# Mutating a minibinder against an HTH arsR-type domain-containing protein

Target, an HTH arsR-type domain-containing protein: MDREPARVLFTALGDSTRRAIFQQLTLEGELTVGRLTDHAGISQPAVSKHLAVLRHAGLVEGRKEGRETYYHATSQGLAPLIDWLQVYGVFWRDRLDALSDVLDRMDT

Starting minibinder: SEAEREDIRAIRDGIDAMRRLFDAAERGSDAVAPALDEVYEAKDEVRRRARTSGMPLLAEFLIDGFEFLGGQ

Modelled complex:
């Protein structure tokens, strides 16, 4: 109630490493923490902490098989963000257009 | 000045990234995640320049837009 679902997603994706992890999962499918760590440039415990944030936001799910945990991007994880952007798009386009007009006047 | 032109360019790039994000969302497309990444990258560049910019009001207007989206 106190948090807009879209704001949760914006916060979860506010870190560049978390965005890279999420994007890798959308492109490559299911991966272990070890595979994600190969590309991350940070320690495996740090990757695991980022995955926990993404999981709590509903963007990824973990699945244990044996001693490994496999993560994948959820199919509906971005829906609240997409819905929010669709609802508020007209307001933001008008605001961006106004700023663009000011910049155009400064360029002449 | 050249510094002012670079600041204008950074702000304009941020506006364009935001437009692409809203365009991607209207289509409900897989492009939303990479478009969002472009917005956060543009926000970081605009914020970096705002400290030295001759256009702090315009930079703060765009940064406030980013923060309303819940990023910072």
């Amino acid at each position: 109630m106190d948090r807009e679902p879209a704001r949760v997603l914006f916060t979860a994706l506010g870190d560049s490493t978390r965005r890279a992890i999420f994007q890798q999962l959308t492109l490559e499918g299911e991966l272990t923490v070890g595979r994600l760590t190969d590309h991350a440039g940070i320690s495996q415990p740090a990757v695991s902490k980022h995955l926990a944030v993404l999981r709590h936001a509903g963007l990824v799910e973990g699945r244990k098989e044996g001693r490994e945990t496999y993560y994948h991007a959820t199919s509906q994880g971005l829906a609240p963000l997409i819905d929010w952007l669709q609802v508020y798009g007209v307001f933001w386009r008008d605001r961006l257009d106004a700023l663009s007009d000011v910049l155009d006047r400064m360029d002449t | 000045s050249e510094a002012e032109r670079e600041d204008i360019r950074a702000i304009r790039d941020g506006i364009d990234a935001m437009r692409r994000l809203f365009d991607a969302a209207e289509r409900g497309s897989d492009a939303v995640a990479p478009a969002l990444d472009e917005v956060y990258e543009a926000k970081d560049e605009v914020r970096r320049r705002a400290r030295t910019s001759g256009m702090p009001l315009l930079a703060e207007f765009l940064i406030d837009g980013f923060e309303f989206l819940g990023g910072q």

All structures and binding effects described here were computed, not measured.

## Helix 2 and the central aromatic patch

The first candidate carried A33V, in helix 2 of the binder, where Ala33 only grazed target Phe22 and Leu78. The mutation was predicted to strengthen binding, and this design became the incumbent. Val33 packed against target Arg19, Phe22, Gln23 and Leu78, and neighbouring binder Pro34 reached target Gln23, although binder Leu36 and Tyr40 lost target Leu13. The branched side chain probably filled space that alanine had left empty.

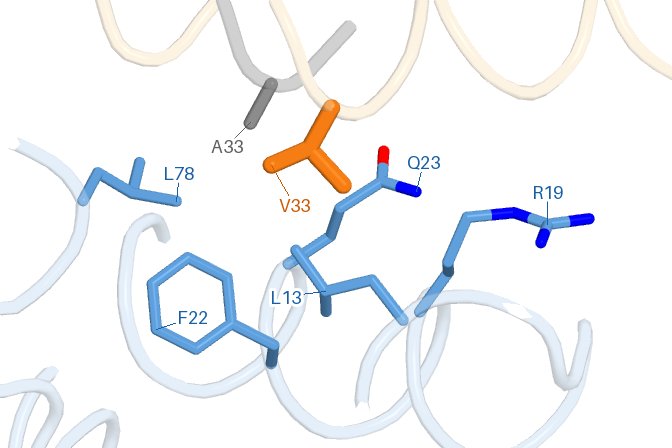
A33V near target Arg19, Phe22, Gln23 and Leu78, with the old side chain in gray, the new one in orange and target residues in blue. Here and below, any dashes link polar atoms that lie close in one sampled model; the description keeps to bonds found in a majority of the models.

F68H replaced a helix 3 phenylalanine that lay against target Trp84 and Tyr88. Predicted affinity was about the same, so the incumbent stayed. His68 kept only the Tyr88 contact, suggesting that this position could tolerate a smaller, more polar ring.

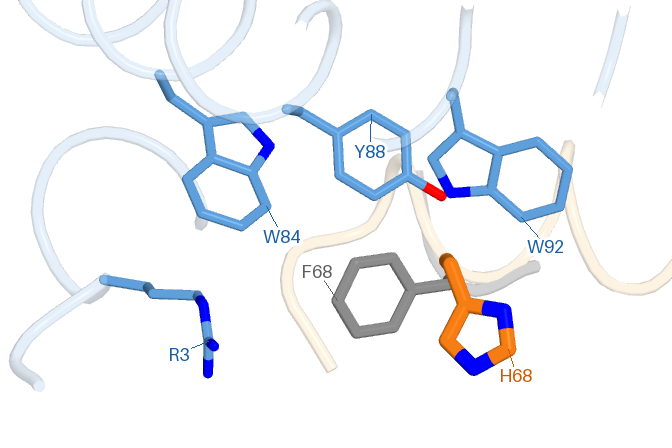
F68H with target Trp84, Tyr88 and Trp92.

The next candidate combined I11L+S29D. Binder Ile11, in helix 1, rested on target Leu99 and Leu103, while the loop residue Ser29 brushed target Ile82. The pair left predicted binding essentially unchanged and was not kept. Leu11 held on to Leu103 alone, and Asp29 stayed at the fringe of Ile82. A conservative hydrophobic swap and a peripheral charge apparently disturbed little.

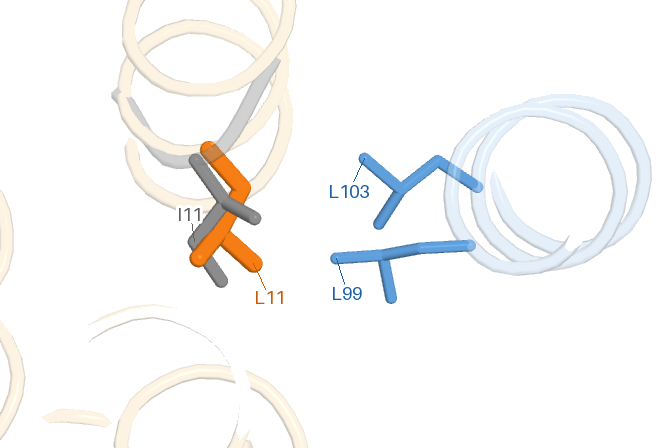
I11L beside target Leu99 and Leu103.

F22H+G65Y altered helices 1 and 3 together. Binder Phe22 sat among target Leu85, Tyr88, Gly89, Trp92 and Leu96 and had a backbone hydrogen bond with target Arg93; binder Gly65 had one with target Tyr88. This candidate was expected to be a weaker binder. His22 hydrogen-bonded to the Leu85 backbone and still touched Gly89 and Trp92, but lost Tyr88, Arg93 and Leu96. Tyr65 packed on Trp92, while binder Phe68 and Leu69 came away from Tyr88. Either a polar ring in a hydrophobic patch or crowding at the former glycine could have been responsible.

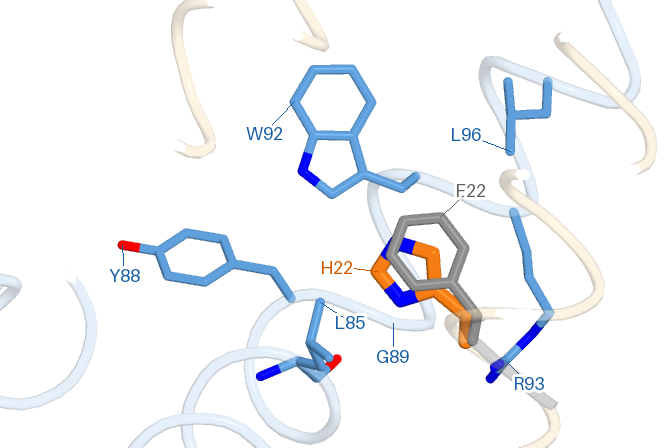
F22H among target Leu85, Tyr88, Gly89, Trp92, Arg93 and Leu96.

A31E changed a helix 2 alanine that had no consistent contact with the target. Predicted affinity held level, and the incumbent remained. Glu31 found no partner either, so its charge presumably stayed in solvent.

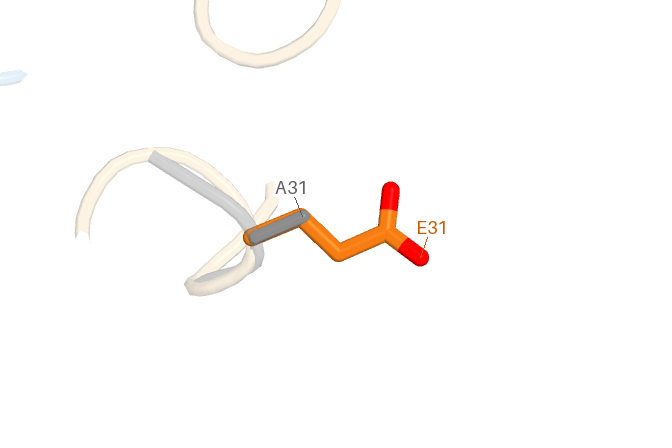
A31E, with no target residue close enough to be drawn.

In helix 1, M18I replaced a methionine that leaned on target Leu96. The mutation was predicted to weaken binding. Ile18 still touched Leu96, but elsewhere binder Val32 lost target Leu85, Phe61 lost target Trp92, and Gly65 lost its hydrogen bond with target Tyr88. Isoleucine branches next to the backbone and is less flexible than methionine, so it may have nudged the surrounding helices out of place.

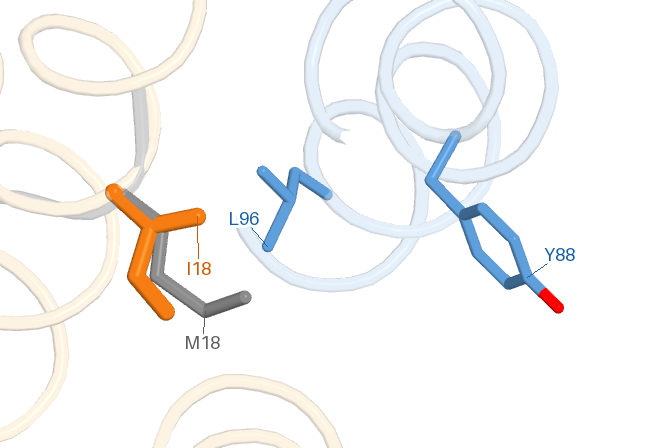
M18I with target Tyr88 and Leu96.

## Helix 3 and the target's C-terminal stretch

Binder Phe61, which packed on target Trp92, was the site of F61M. Predicted affinity hardly moved, and the mutation was set aside. Met61 made only glancing contact with Trp92, which suggested that the aromatic pairing had contributed little.

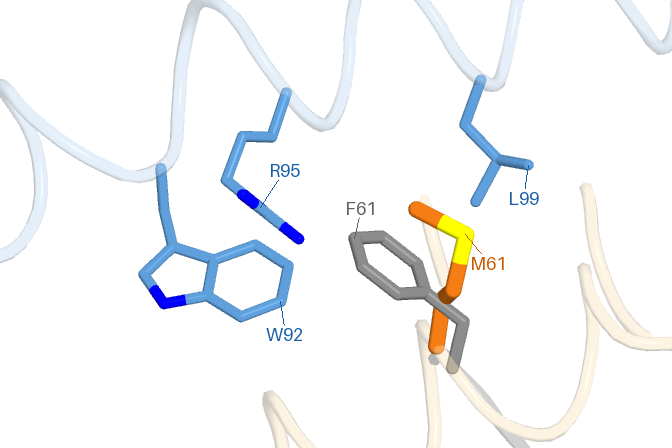
F61M near target Trp92, Arg95 and Leu99.

L58P+F61R changed that phenylalanine along with binder Leu58, which touched target Leu99, Val102 and Met106. Predicted affinity was higher, and both mutations entered the incumbent alongside A33V. Pro58 lay against target Val102, Leu103 and Met106, and Arg61 against Leu99, while binder Met55 and Leu62 lost their contacts with Met106 and Leu99, respectively. Proline is often comfortable near the start of a helix, and arginine's long aliphatic stem can cover a leucine while its charge stays exposed. Together they may have seated helix 3 better, but neither was tested alone.

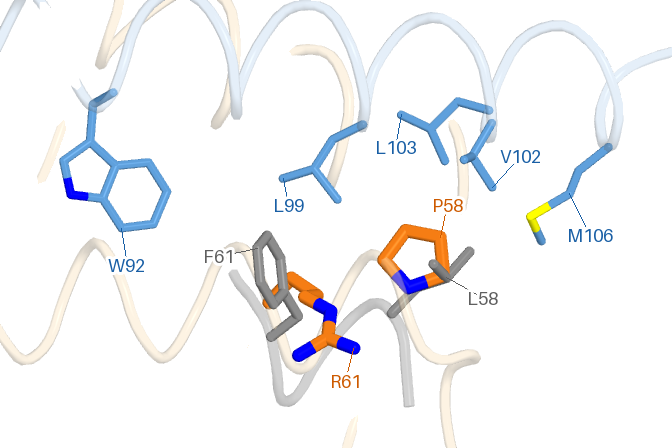
L58P+F61R with target Trp92, Leu99, Val102, Leu103 and Met106.

## The surface from target Leu78 to Trp92

F22N returned to binder Phe22, which now packed against target Leu85, Gly89, Trp92 and Leu96 and retained its backbone hydrogen bond with Arg93. The change was predicted to weaken binding. Asn22 touched only Trp92, and a new salt bridge between binder Glu26 and target Arg93 did not make up the difference. A small amide probably could not cover this hydrophobic patch, a reading consistent with the earlier histidine candidate.

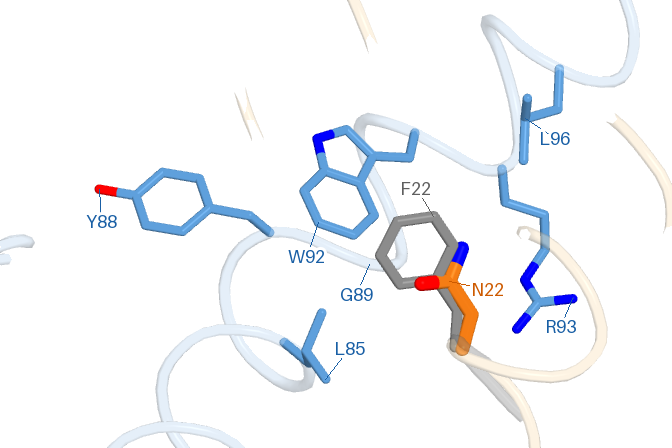
F22N among target Leu85, Tyr88, Gly89, Trp92, Arg93 and Leu96.

D30N removed the charge from a helix 2 aspartate that skimmed target Thr26 and Leu78. The candidate was expected to bind about as well as the incumbent, which stayed in place. Asn30 settled against Leu78, but a polar side chain touching a leucine probably offered little.

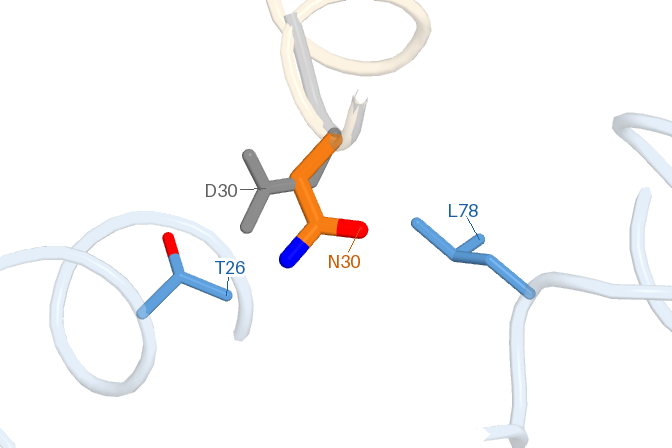
D30N beside target Thr26 and Leu78.

F68L revisited binder Phe68, whose partner in this incumbent was target Tyr88. No appreciable change in affinity was predicted, and the mutation was not adopted. Leu68 preserved the contact, and binder Glu26 again paired with target Arg93. With histidine and leucine both tolerated, position 68 did not appear to need a phenyl ring.

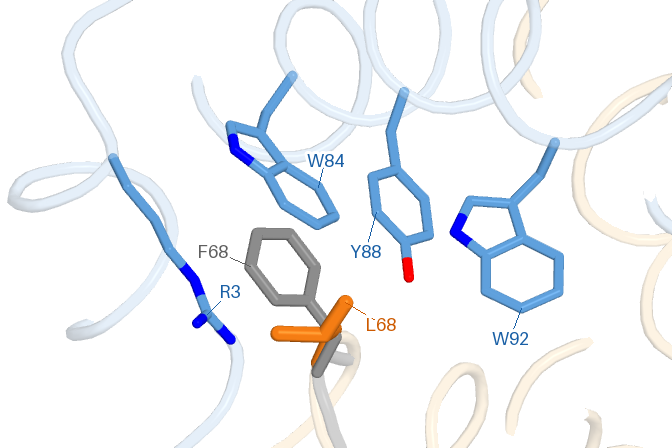
F68L with target Trp84, Tyr88 and Trp92.

Next door, L69G removed a binder side chain that packed on target Phe10. Predicted affinity was much lower. Gly69 scarcely reached target Trp84, and the pose shifted: binder Leu62 and Phe66 picked up contacts, while Ile8, Pro58 and Arg61 lost target Asp107, Val102 and Leu99, respectively. Glycine offers no side chain to bury and tends to destabilize helices, so the leucine may have supported both the contact and helix 3 itself.

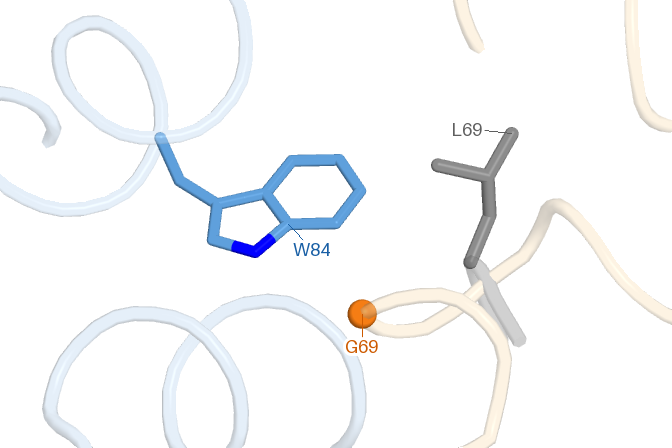
L69G near target Trp84, with the old binder laid onto the new pose.

## The edge from target Arg93 to Asp107

P56I changed a binder loop proline that lightly touched target Met106. Predicted binding was neither stronger nor weaker, so the incumbent stood. Ile56 was just as loosely engaged with Met106, and binder Pro58 lost target Val102. The position seemed too peripheral for a larger hydrophobic side chain to matter.

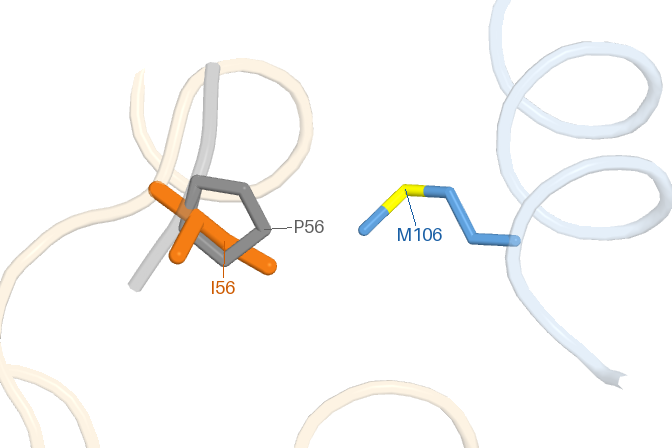
P56I beside target Met106.

R12L replaced a helix 1 arginine that packed on target Leu103 and formed salt bridges with target Asp104 and Asp107. This candidate was expected to be a far weaker binder. No reliable bound arrangement emerged, so its contacts could not be read. Leucine cannot pair with aspartates, and losing those charge interactions was the likeliest cause.

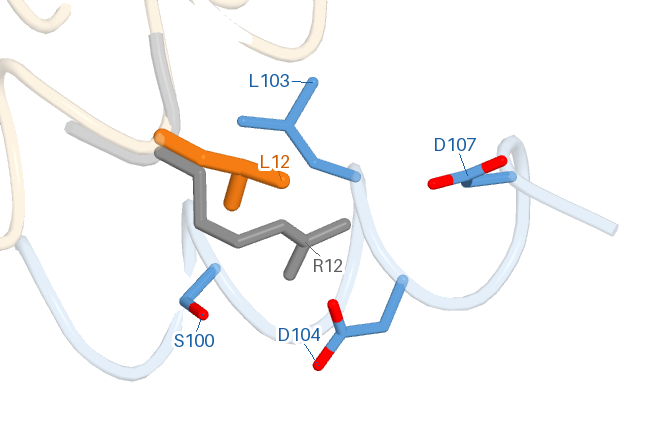
R12L with target Ser100, Leu103, Asp104 and Asp107.

Further along helix 1, R19F replaced the binder arginine that formed a salt bridge with target Asp97. It was predicted to weaken binding sharply. Phe19 packed against target Arg93 and Leu96, but the Asp97 bridge was gone. Binder Ile8 and Arg12 also lost target Asp107, and Ile15 lost target Ser100. The new packing apparently could not replace a charge pair that helped align the helix.

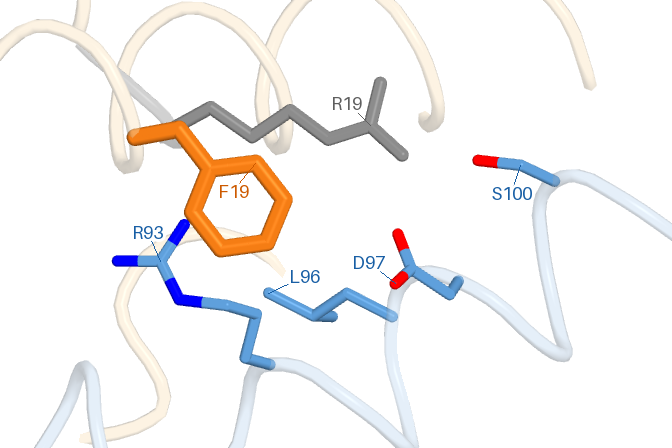
R19F with target Arg93, Leu96, Asp97 and Ser100.

## Around target Leu85 and Gln86

A25F enlarged a helix 1 alanine that nestled against target Leu85 and had a backbone hydrogen bond with target Gln86. Predicted affinity was lower. Phe25 packed on Gln86 but kept neither original interaction, and binder Phe22, Val32 and Val33 lost target Leu96, Ile82 and Leu78, respectively. The ring probably acted as a wedge where the two proteins approached closely.

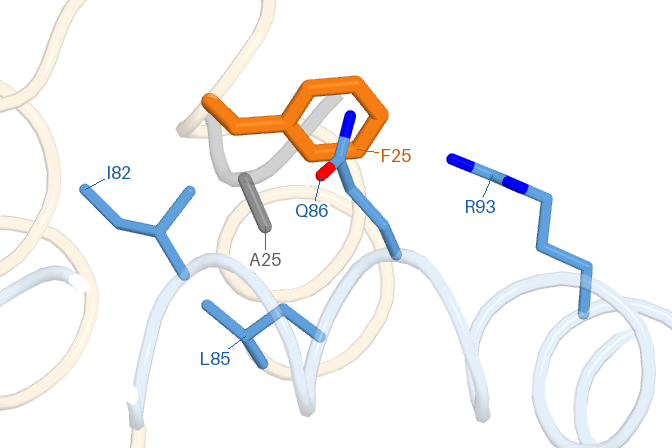
A25F with target Ile82, Leu85, Gln86 and Arg93.

F66M changed a helix 3 phenylalanine that had no lasting contact with the target. The mutation was predicted to strengthen binding and joined the incumbent. Met66 made no steady contact either; elsewhere, binder Glu26 gained the salt bridge with target Arg93, and binder Phe22 lost target Leu85. These contacts did not explain the gain, since the same bridge had appeared with F68L to no predicted benefit. An effect on the binder's internal packing was one possibility.

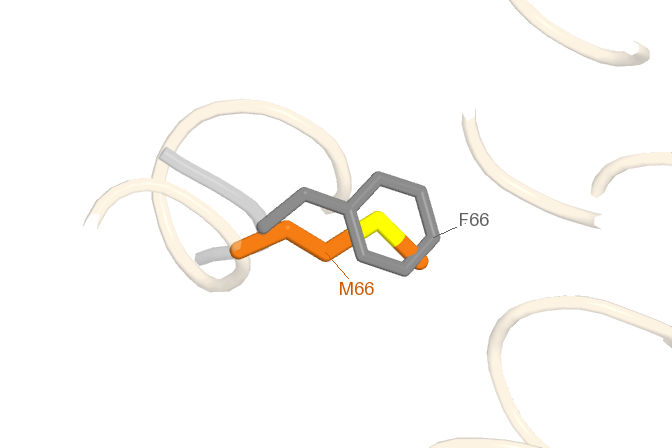
F66M, with no target residue near enough to be drawn.

A25W placed tryptophan at binder Ala25, which still touched target Leu85 and hydrogen-bonded with Gln86. Predicted affinity fell steeply, and the incumbent was retained. The complex could not be modelled with confidence. Since phenylalanine had already lowered predicted affinity, the still larger indole most likely did not fit.

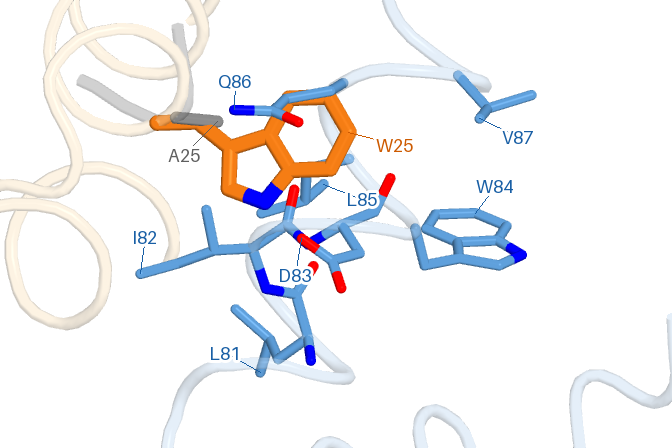
A25W laid onto the earlier design's pose, with target Ile82, Trp84, Leu85 and Gln86.

## The whole interface

The best design carried A33V+L58P+F61R+F66M. Its interface was modelled with confidence, and it was expected to be a much stronger binder than the starting design.

Final minibinder: SEAEREDIRAIRDGIDAMRRLFDAAERGSDAVVPALDEVYEAKDEVRRRARTSGMPLPAERLIDGMEFLGGQ

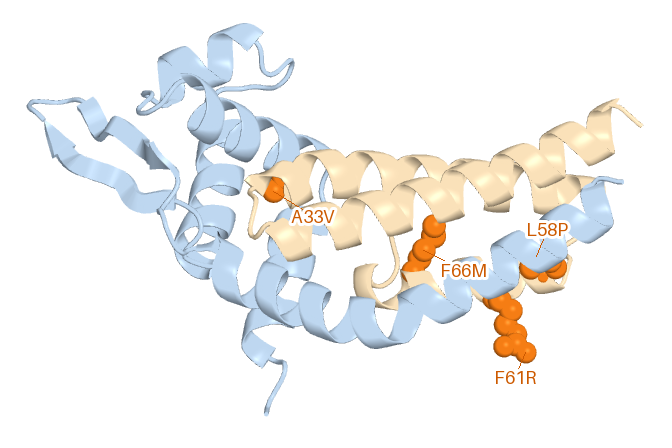
The final complex, with the target in pale blue, the binder in pale orange and the side chains that differ from the start as orange spheres.

The predictions favored a binder that covered the target's hydrophobic helical surface and paired with the acidic residues beside it. Helix 1 supplied much of this. Arginines were preferred at binder positions 12 and 19, facing target Asp104 and Asp107, and Asp97, respectively. Position 22 favored a large hydrophobic ring near target Trp92 and Leu96, position 18 flexible methionine over isoleucine, and position 25 a small residue against target Leu85 and Gln86.

In helix 2, the predictions preferred valine to alanine at position 33, against target Arg19, Phe22, Gln23 and Leu78. In helix 3, they favored Pro58 and Arg61 as a pair along the target's Leu99 to Met106 stretch, leucine over glycine at position 69 and, for unclear reasons, methionine at 66. Binder positions 11, 29, 30, 31, 56 and 68 tolerated the substitutions tried.

The changes to avoid, judging by predicted affinity, were hydrophobic replacements for Arg12 or Arg19, a small polar residue at position 22, β-branching at 18, bulky rings at 25 and glycine at 69.